Reading Substitutions in a Nanobody Against a Cyanobacterial Hfq-Related Domain

The target is the Hfq-related domain-containing protein from Cyanophyceae, and the binder is a nanobody. Numbering runs sequentially along each chain.

Target sequence: MAITDFDTSLPSIRQVQNLIKQAAALDFKLVTGDLIKGRILWQDPDCICVVDENSQQITIWKSAIAYFKSVNG

Starting nanobody: QVQLVESGGGLVQSGDSLRLSCTASGRSISDYILGWYRQAPGKRRELVADIGTAGSTLYADSVKGRFTISRDNTKDTVYLQMNSLKPEDTAVYYCNAIRIGESAQYWGKGTQVTVSS

The site on the target combines a helix (Ile20, Lys21, Gln22), strand residues (among them Lys37, Arg39, Leu41, Trp42, Val51 and Gln57) and loops (Ala23 to Ala25, Glu53, Asn54, Val71, Asn72). In the starting model, the binder's CDR2 covers the helix end, Arg39 and the nearby loops. Asp50 pairs with Arg39, Thr53 bonds to the backbone of Lys21 and Gln22, and Leu58 sits on Ala25, Lys37 and Val71. CDR3 lies along the strands, where Ile98 packs against Leu41 and Val51, and Gly101 pairs backbone to backbone with Leu41.

All structures and outcomes here are computed; nobody has measured the binding. Each variant is compared with the template, the best design so far, and replaces it only if predicted to be better.

The first variant carries Leu58→His and Ser103→Asp. Leu58, in CDR2, packs on the target's Ala25, Lys37 and Val71; Ser103, in CDR3, bonds through its backbone to Gln57. If the prediction for this pair had to be summed up in a word, it would be "far worse", and the template stays. His58 loses Lys37, Asp103 reaches Gln57 through its side chain instead, and Thr53 and Ala54 lose contacts nearby. A polar ring probably replaces greasy leucine poorly.

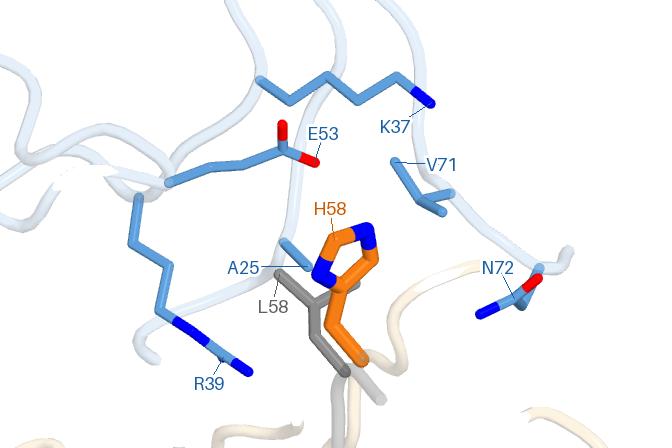
Leu58→His, with the old side chain gray and the new one orange, beside the target's Ala25, Lys37 and Val71 in blue. Each close-up shows one of several predicted models, with close polar atoms joined by dashes; the description keeps to bonds found in a majority of the models.

The next variant carries Ser56→Gly and Leu58→Gln. Ser56, in CDR2, bonds to Arg39 through both backbone and side chain; Leu58 makes the packing contacts just described. Predicted binding strength seems lower than the template's, so the template is kept. Gly56 holds only the backbone bond, and Gln58 merely grazes the target. The likely cost is lost side-chain contact, though the pair cannot be separated.

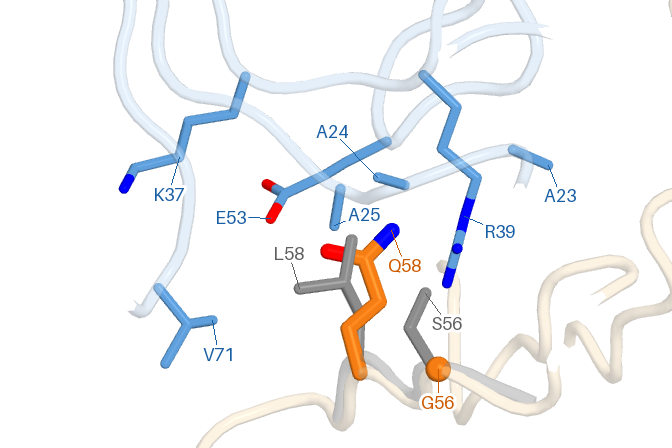
Leu58→Gln and Ser56→Gly near the target's Ala25, Lys37 and Arg39.

Another variant carries Ile51→Glu and Ser103→His. Ile51, in CDR2, only grazes Arg39, while Ser103 has its backbone bond to Gln57. With both installed, the binder is predicted to prove inferior, and the template stands. Yet His103 keeps that bond, adds a side-chain bond to Gln57 and packs on Trp42, while Glu51 touches little. The contacts do not explain the drop.

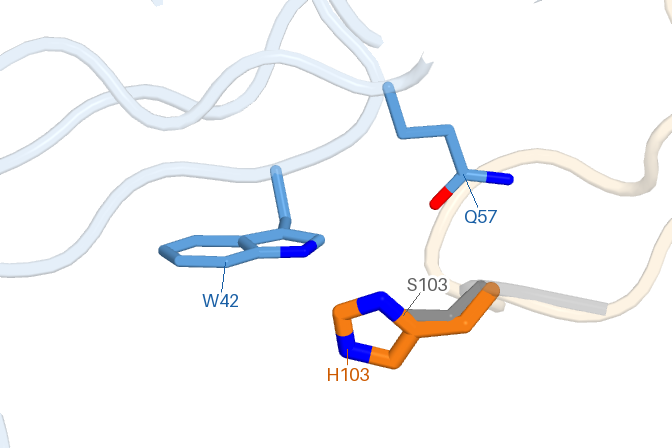
Ser103→His beside the target's Trp42 and Gln57.

Next come Ser56→Arg and Gly101→Glu. Ser56 bonds to Arg39 as before, and Gly101, in CDR3, pairs backbone to backbone with Leu41. In a word, the expected result is "far worse", and the template does not change. The model finds no reliable placement, so the new contacts are unknown. One plausible problem is a second arginine brought close to the target's Arg39, where like charges repel.

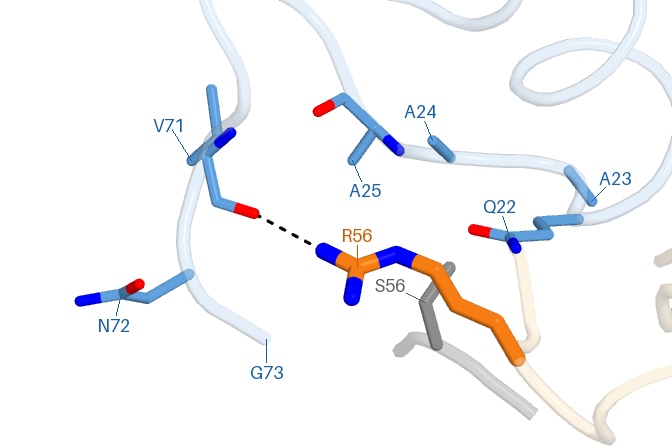
Ser56→Arg in the region of the target's Ala24, Ala25 and Asn72.

The following variant carries Leu58→Phe and Asn96→Tyr. Leu58 packs on Ala25, Lys37 and Val71; Asn96, in CDR3, just brushes Ser55. Modelled binding strength seems far lower than the template's, which remains in place. Again no trustworthy pose emerges. Both new side chains are large aromatics, and their bulk may not fit, but neither can be singled out.

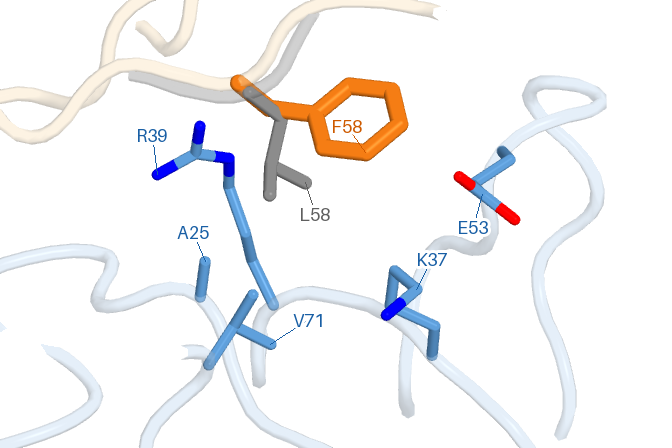
Leu58→Phe, laid onto the earlier design's pose, near the target's Ala25, Lys37 and Val71.

Ala54→Gln and Ser103→Tyr are tested together next. Ala54, in CDR2, packs on Gln22 and pairs with it backbone to backbone; Ser103 has its backbone bond to Gln57. With these substitutions, the binder is predicted to prove far inferior, so the template is retained. Gln54 still packs on Gln22 but loses the backbone pairing, Tyr103 adds packing on Gln57, and Ile100 loses Lys21. These modest changes do not clearly account for so large a drop.

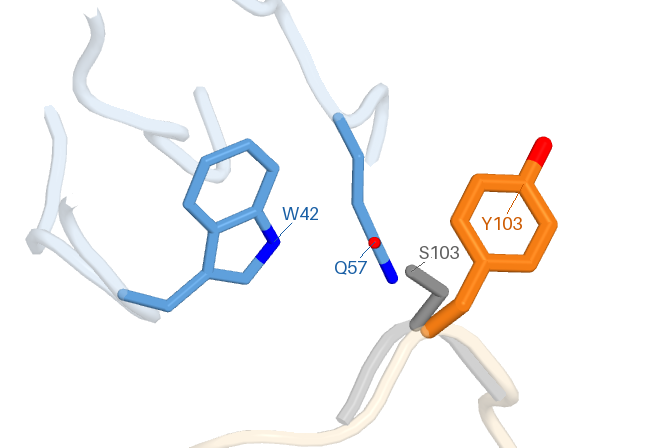
Ser103→Tyr beside the target's Trp42 and Gln57.

Asp50→Thr now accompanies Ser103→Tyr. Asp50, in CDR2, forms a salt bridge and a backbone bond with Arg39; Ser103 is bonded to Gln57 as before. The predicted outcome, in a word, is "neutral", and the template is not replaced. The binder settles in a different pose, where Thr50 contributes little and Tyr103 packs broadly around Val50 to Asp52 and Gln56 to Ile58. Tyrosine's large surface may offset the lost charge pair, but only in this other arrangement.

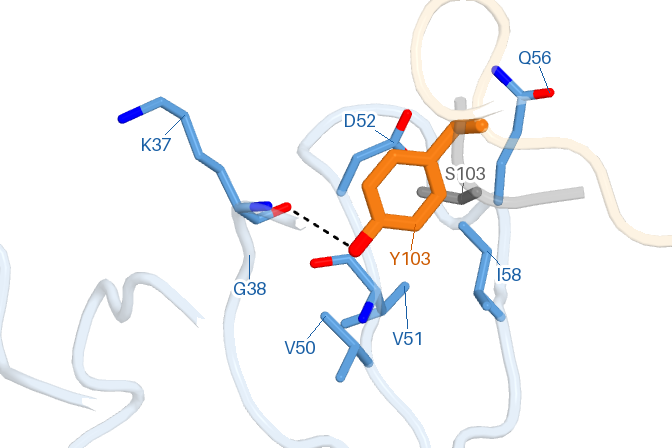
Ser103→Tyr in the new pose, with the old binder laid over it, near the target's Val51, Asp52 and Ile58.

The next variant combines Ile98→Asp and Gly101→Val. Ile98, in CDR3, packs on Leu41 and Val51; Gly101 pairs with the backbone of Leu41. Computed binding strength seems far lower than for the template, which carries on. The pose shifts: Asp98 now forms a salt bridge with Lys21 and bonds to Gln17, while Val101 packs on Thr4 and Phe6. An acid is probably unsuited to the greasy spot that isoleucine filled.

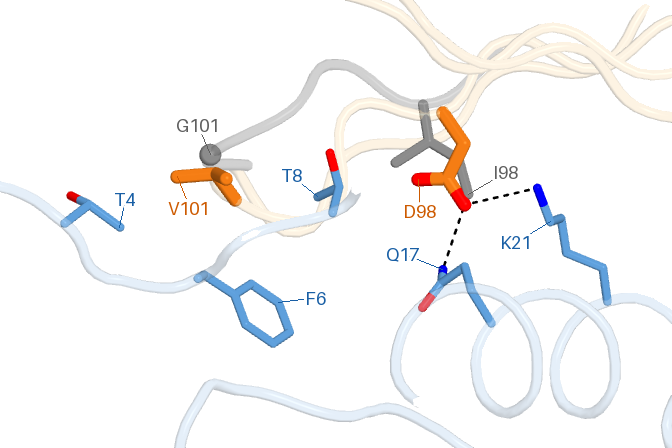
Ile98→Asp and Gly101→Val in the new pose, with the old binder laid over it, near the target's Phe6, Gln17 and Lys21.

Ala54→Tyr and Glu102→Asp come next. Ala54 packs on Gln22 and pairs with its backbone; Glu102, in CDR3, lightly touches Leu41 and Gln57. With both installed, the binder is predicted to prove superior, and this variant becomes the template. Tyr54 packs on Lys21 as well as Gln22, while Asp102 makes no steady contact. Ser103 gains a bond to Trp42, though Ser56 loses its side-chain bond to Arg39. The broad tyrosine ring probably helps, but the edits were not tested apart.

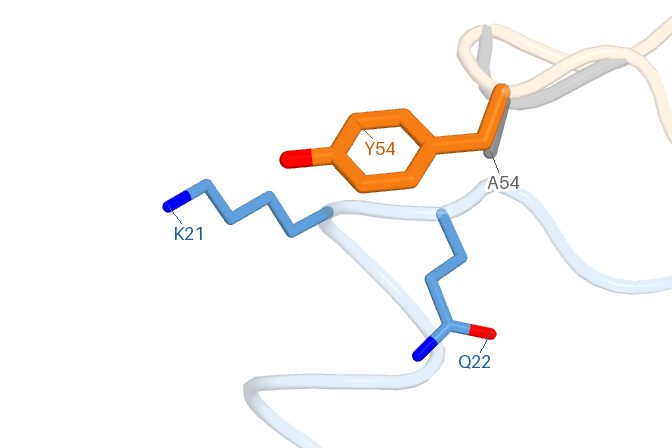
Ala54→Tyr beside the target's Lys21 and Gln22.

On this new template, a variant carries Ile51→Leu and Ser103→Arg. Ile51 grazes Arg39, and Ser103 bonds to Trp42 and Gln57 through its side chain and to Gln57 through its backbone. The one-word forecast is "far worse", so the template holds. The model cannot place the variant with confidence. Arginine is far larger than serine and charged, which may make it hard to accommodate here.

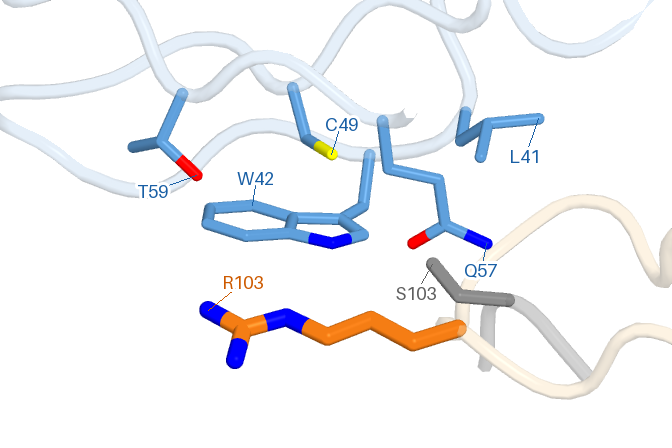
Ser103→Arg near the target's Trp42 and Gln57.

Ile33→Thr and Leu58→Ile follow. Ile33, in CDR1, packs on Ala23 and Arg39; Leu58 now packs on Ala25, Arg39 and Val71. Predicted binding strength seems far below the template's, and the template is unchanged. No dependable pose is available. Threonine offers less greasy surface than isoleucine, which may weaken the packing, but Ile58 could equally be at fault.

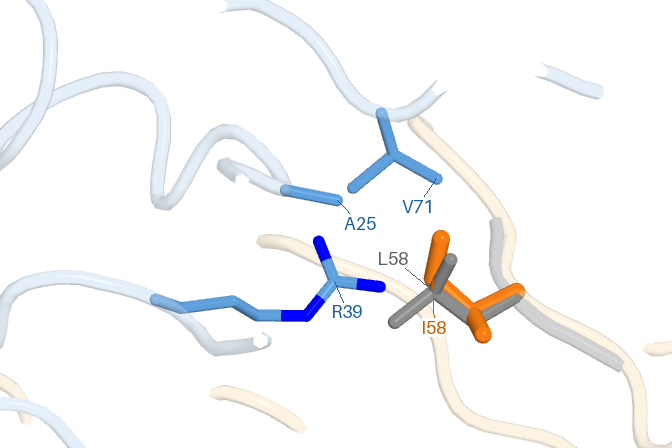
Leu58→Ile, laid onto the earlier design's pose, near the target's Ala25, Arg39 and Val71.

The next pair is Gly52→Ser and Thr53→Asn, both in CDR2. Gly52 lightly touches Gln22, Ala23 and Arg39; Thr53 bonds through its side chain to the backbone of Lys21 and Gln22 and packs on Ala23. With these changes, the binder is expected to prove far inferior, leaving the template as it was. Ser52 gains a bond to Gln22's backbone, but Asn53 only brushes Lys21, and Leu58 loses Ala25 and Val71. Losing threonine's bonds is a likely part of the cost.

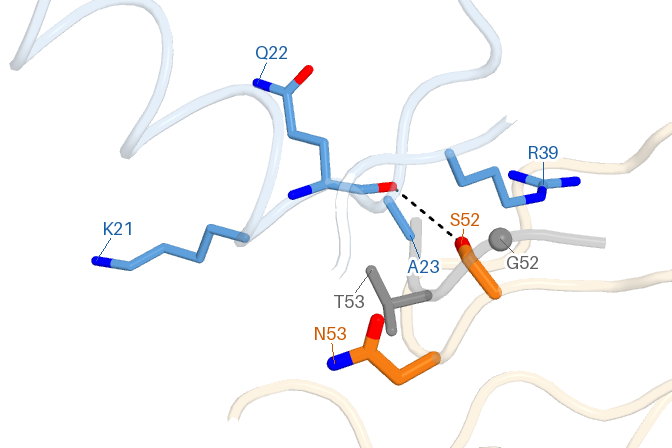
Thr53→Asn and Gly52→Ser near the target's Lys21, Gln22 and Ala23.

Ile51→Ser and Thr53→Tyr are then combined. Ile51 grazes Arg39, and Thr53 makes the bonds and packing just described. Summed up in a word, the prediction is "far worse", and the template remains. Neither new residue keeps a steady contact. Ser56 gains side-chain bonds, but Leu58 and Ile100 each lose some packing. Tyrosine is probably too bulky for threonine's place.

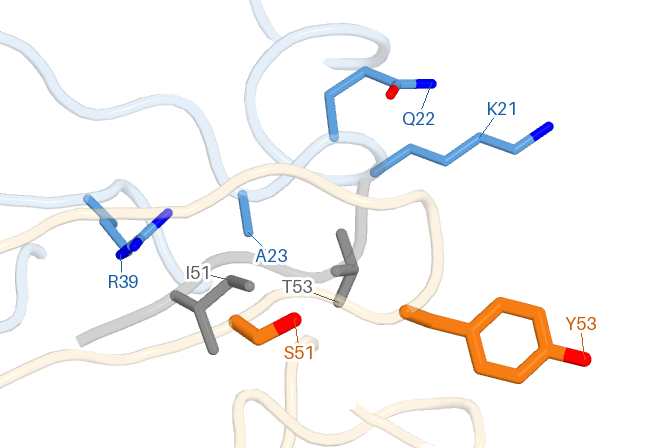
Thr53→Tyr and Ile51→Ser near the target's Lys21, Gln22 and Ala23.

Tyr54→His and Leu58→Ile make up the next variant. Tyr54 packs on Lys21 and Gln22; Leu58 packs on Ala25, Arg39 and Val71. Modelled binding strength seems lower than the template's, so nothing is carried forward. His54 bonds to Lys21's backbone and still packs on Gln22, while Ile58 loses Val71. Histidine's smaller ring and the reduced packing at 58 may both contribute.

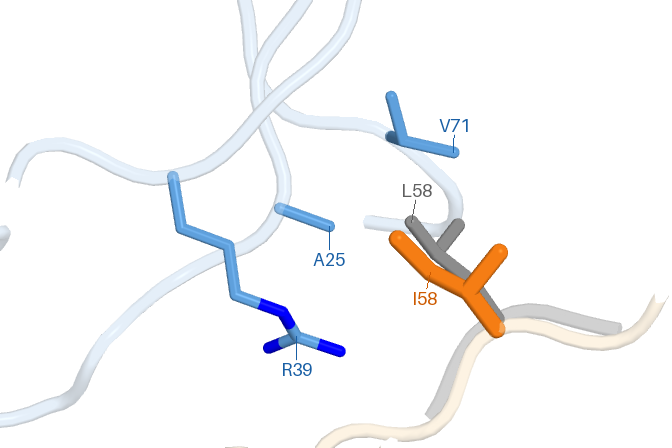
Leu58→Ile beside the target's Ala25, Arg39 and Val71.

Asp50→Arg is paired with Ile51→Glu. Asp50 holds its salt bridge to Arg39, and Ile51 only grazes that residue. With this pair installed, the binder is predicted to prove far inferior, and the template persists. Its pose is too uncertain to read. Putting arginine where an acid faced Arg39 probably turns attraction into repulsion.

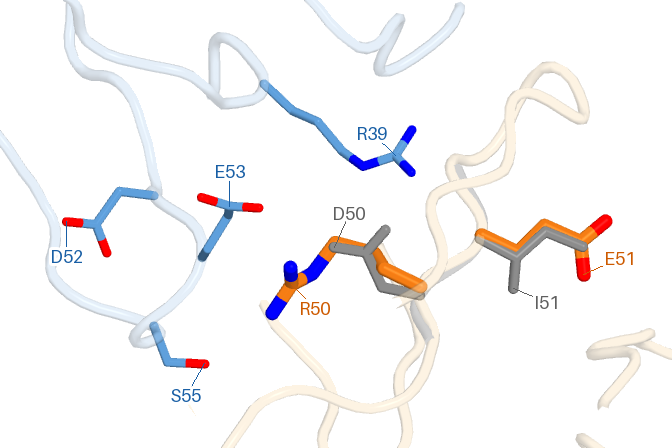
Asp50→Arg and Ile51→Glu, laid onto the earlier design's pose, near the target's Arg39 and Glu53.

Asp50→Lys now appears with Leu58→Arg. Asp50 again supplies the salt bridge to Arg39, and Leu58 the packing on Ala25, Arg39 and Val71. The expected verdict, in a word, is "far worse", and the template stays put. The variant has no reliable modelled pose. Two added positive charges near Arg39 are a likely burden.

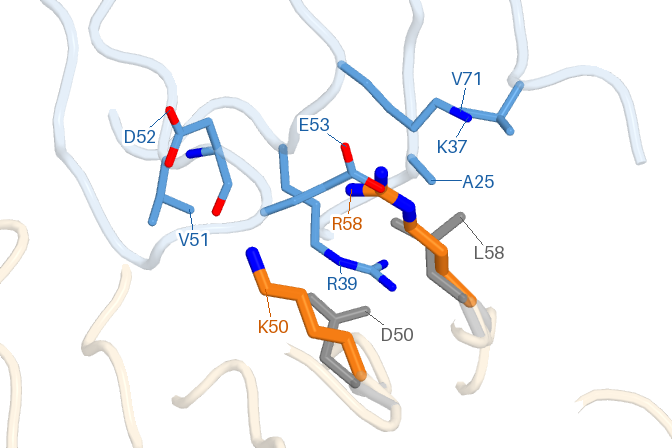
Leu58→Arg and Asp50→Lys, laid onto the earlier design's pose, near the target's Lys37, Arg39 and Val71.

The next variant carries Gly101→Tyr and Ser103→Asp. Gly101 pairs with Leu41's backbone; Ser103 bonds to Trp42 and Gln57. Predicted binding strength seems lower than the template's, which is kept. Tyr101 retains the backbone pairing and packs on Ile20, while Asp103 keeps its backbone bond to Gln57 but loses its side-chain bonds. Since contacts are gained as well as lost, they do not settle the reason.

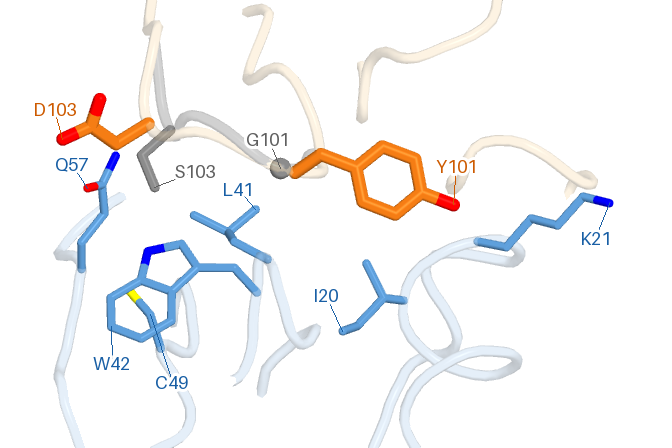
Ser103→Asp and Gly101→Tyr near the target's Ile20, Leu41, Trp42 and Gln57.

Ser56→Asp and Ser103→Gly are tested together. Ser56 has only its backbone bond to Arg39, while Ser103 bonds to Trp42 and Gln57. With both installed, the binder is predicted to prove superior, and it becomes the template. Asp56 keeps the backbone bond, packs on Ala24, and adds side-chain bonds to Asn72 and Ala25's backbone. Gly103 retains only its backbone bond to Gln57. Aspartate's polar side chain probably suits this loop, although Gly103's share is unknown.

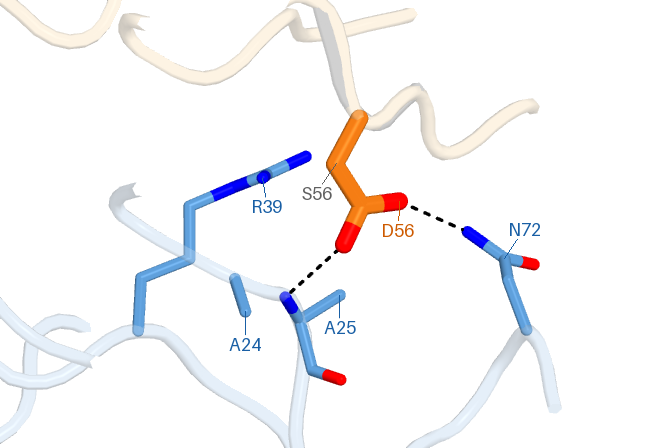
Ser56→Asp near the target's Ala24, Ala25, Arg39 and Asn72.

This last variant is the overall best, predicted to bind far better than the starting nanobody. It carries Ala54→Tyr, Ser56→Asp, Glu102→Asp and Ser103→Gly.

Final nanobody: QVQLVESGGGLVQSGDSLRLSCTASGRSISDYILGWYRQAPGKRRELVADIGTYGDTLYADSVKGRFTISRDNTKDTVYLQMNSLKPEDTAVYYCNAIRIGDGAQYWGKGTQVTVSS

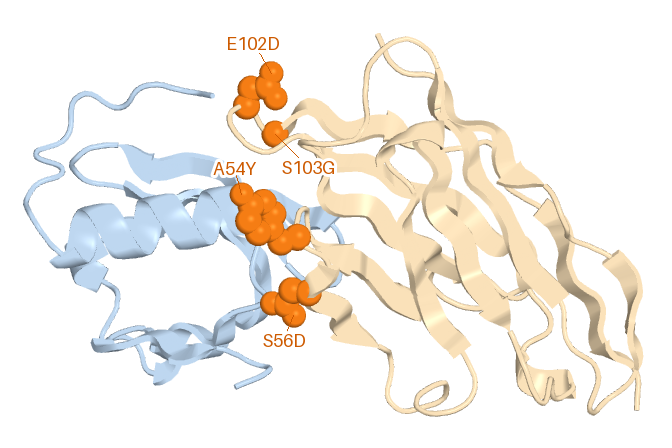
The whole final complex, with the target pale blue, the binder pale orange and the changed side chains as orange spheres.

What does this target want from a binder? The predictions favor a CDR2 that matches each patch it meets. Position 50 suits an acid facing Arg39: the lysine and arginine variants do far worse, and threonine is level only in a different pose. Position 53 suits threonine, which bonds to the helix end; asparagine and tyrosine both fare badly. Position 54 favors a broad aromatic over Lys21 and Gln22, and position 56 an aspartate near Ala25 and Asn72. Position 58 favors leucine, since histidine, glutamine, phenylalanine, isoleucine and arginine all appear in weaker variants.

In CDR3, position 98 appears to need a greasy side chain against Leu41 and Val51. Glycine looks safest at 101, where glutamate, valine and tyrosine all accompany losses. At 103, small residues are favored; aspartate, histidine and arginine appear only in weaker variants, and tyrosine never in a better one. Above all, avoid adding positive charge around Arg39 or trading greasy contacts for polar ones. Because every variant changes two residues at once, these remain predicted preferences rather than proven rules for single positions.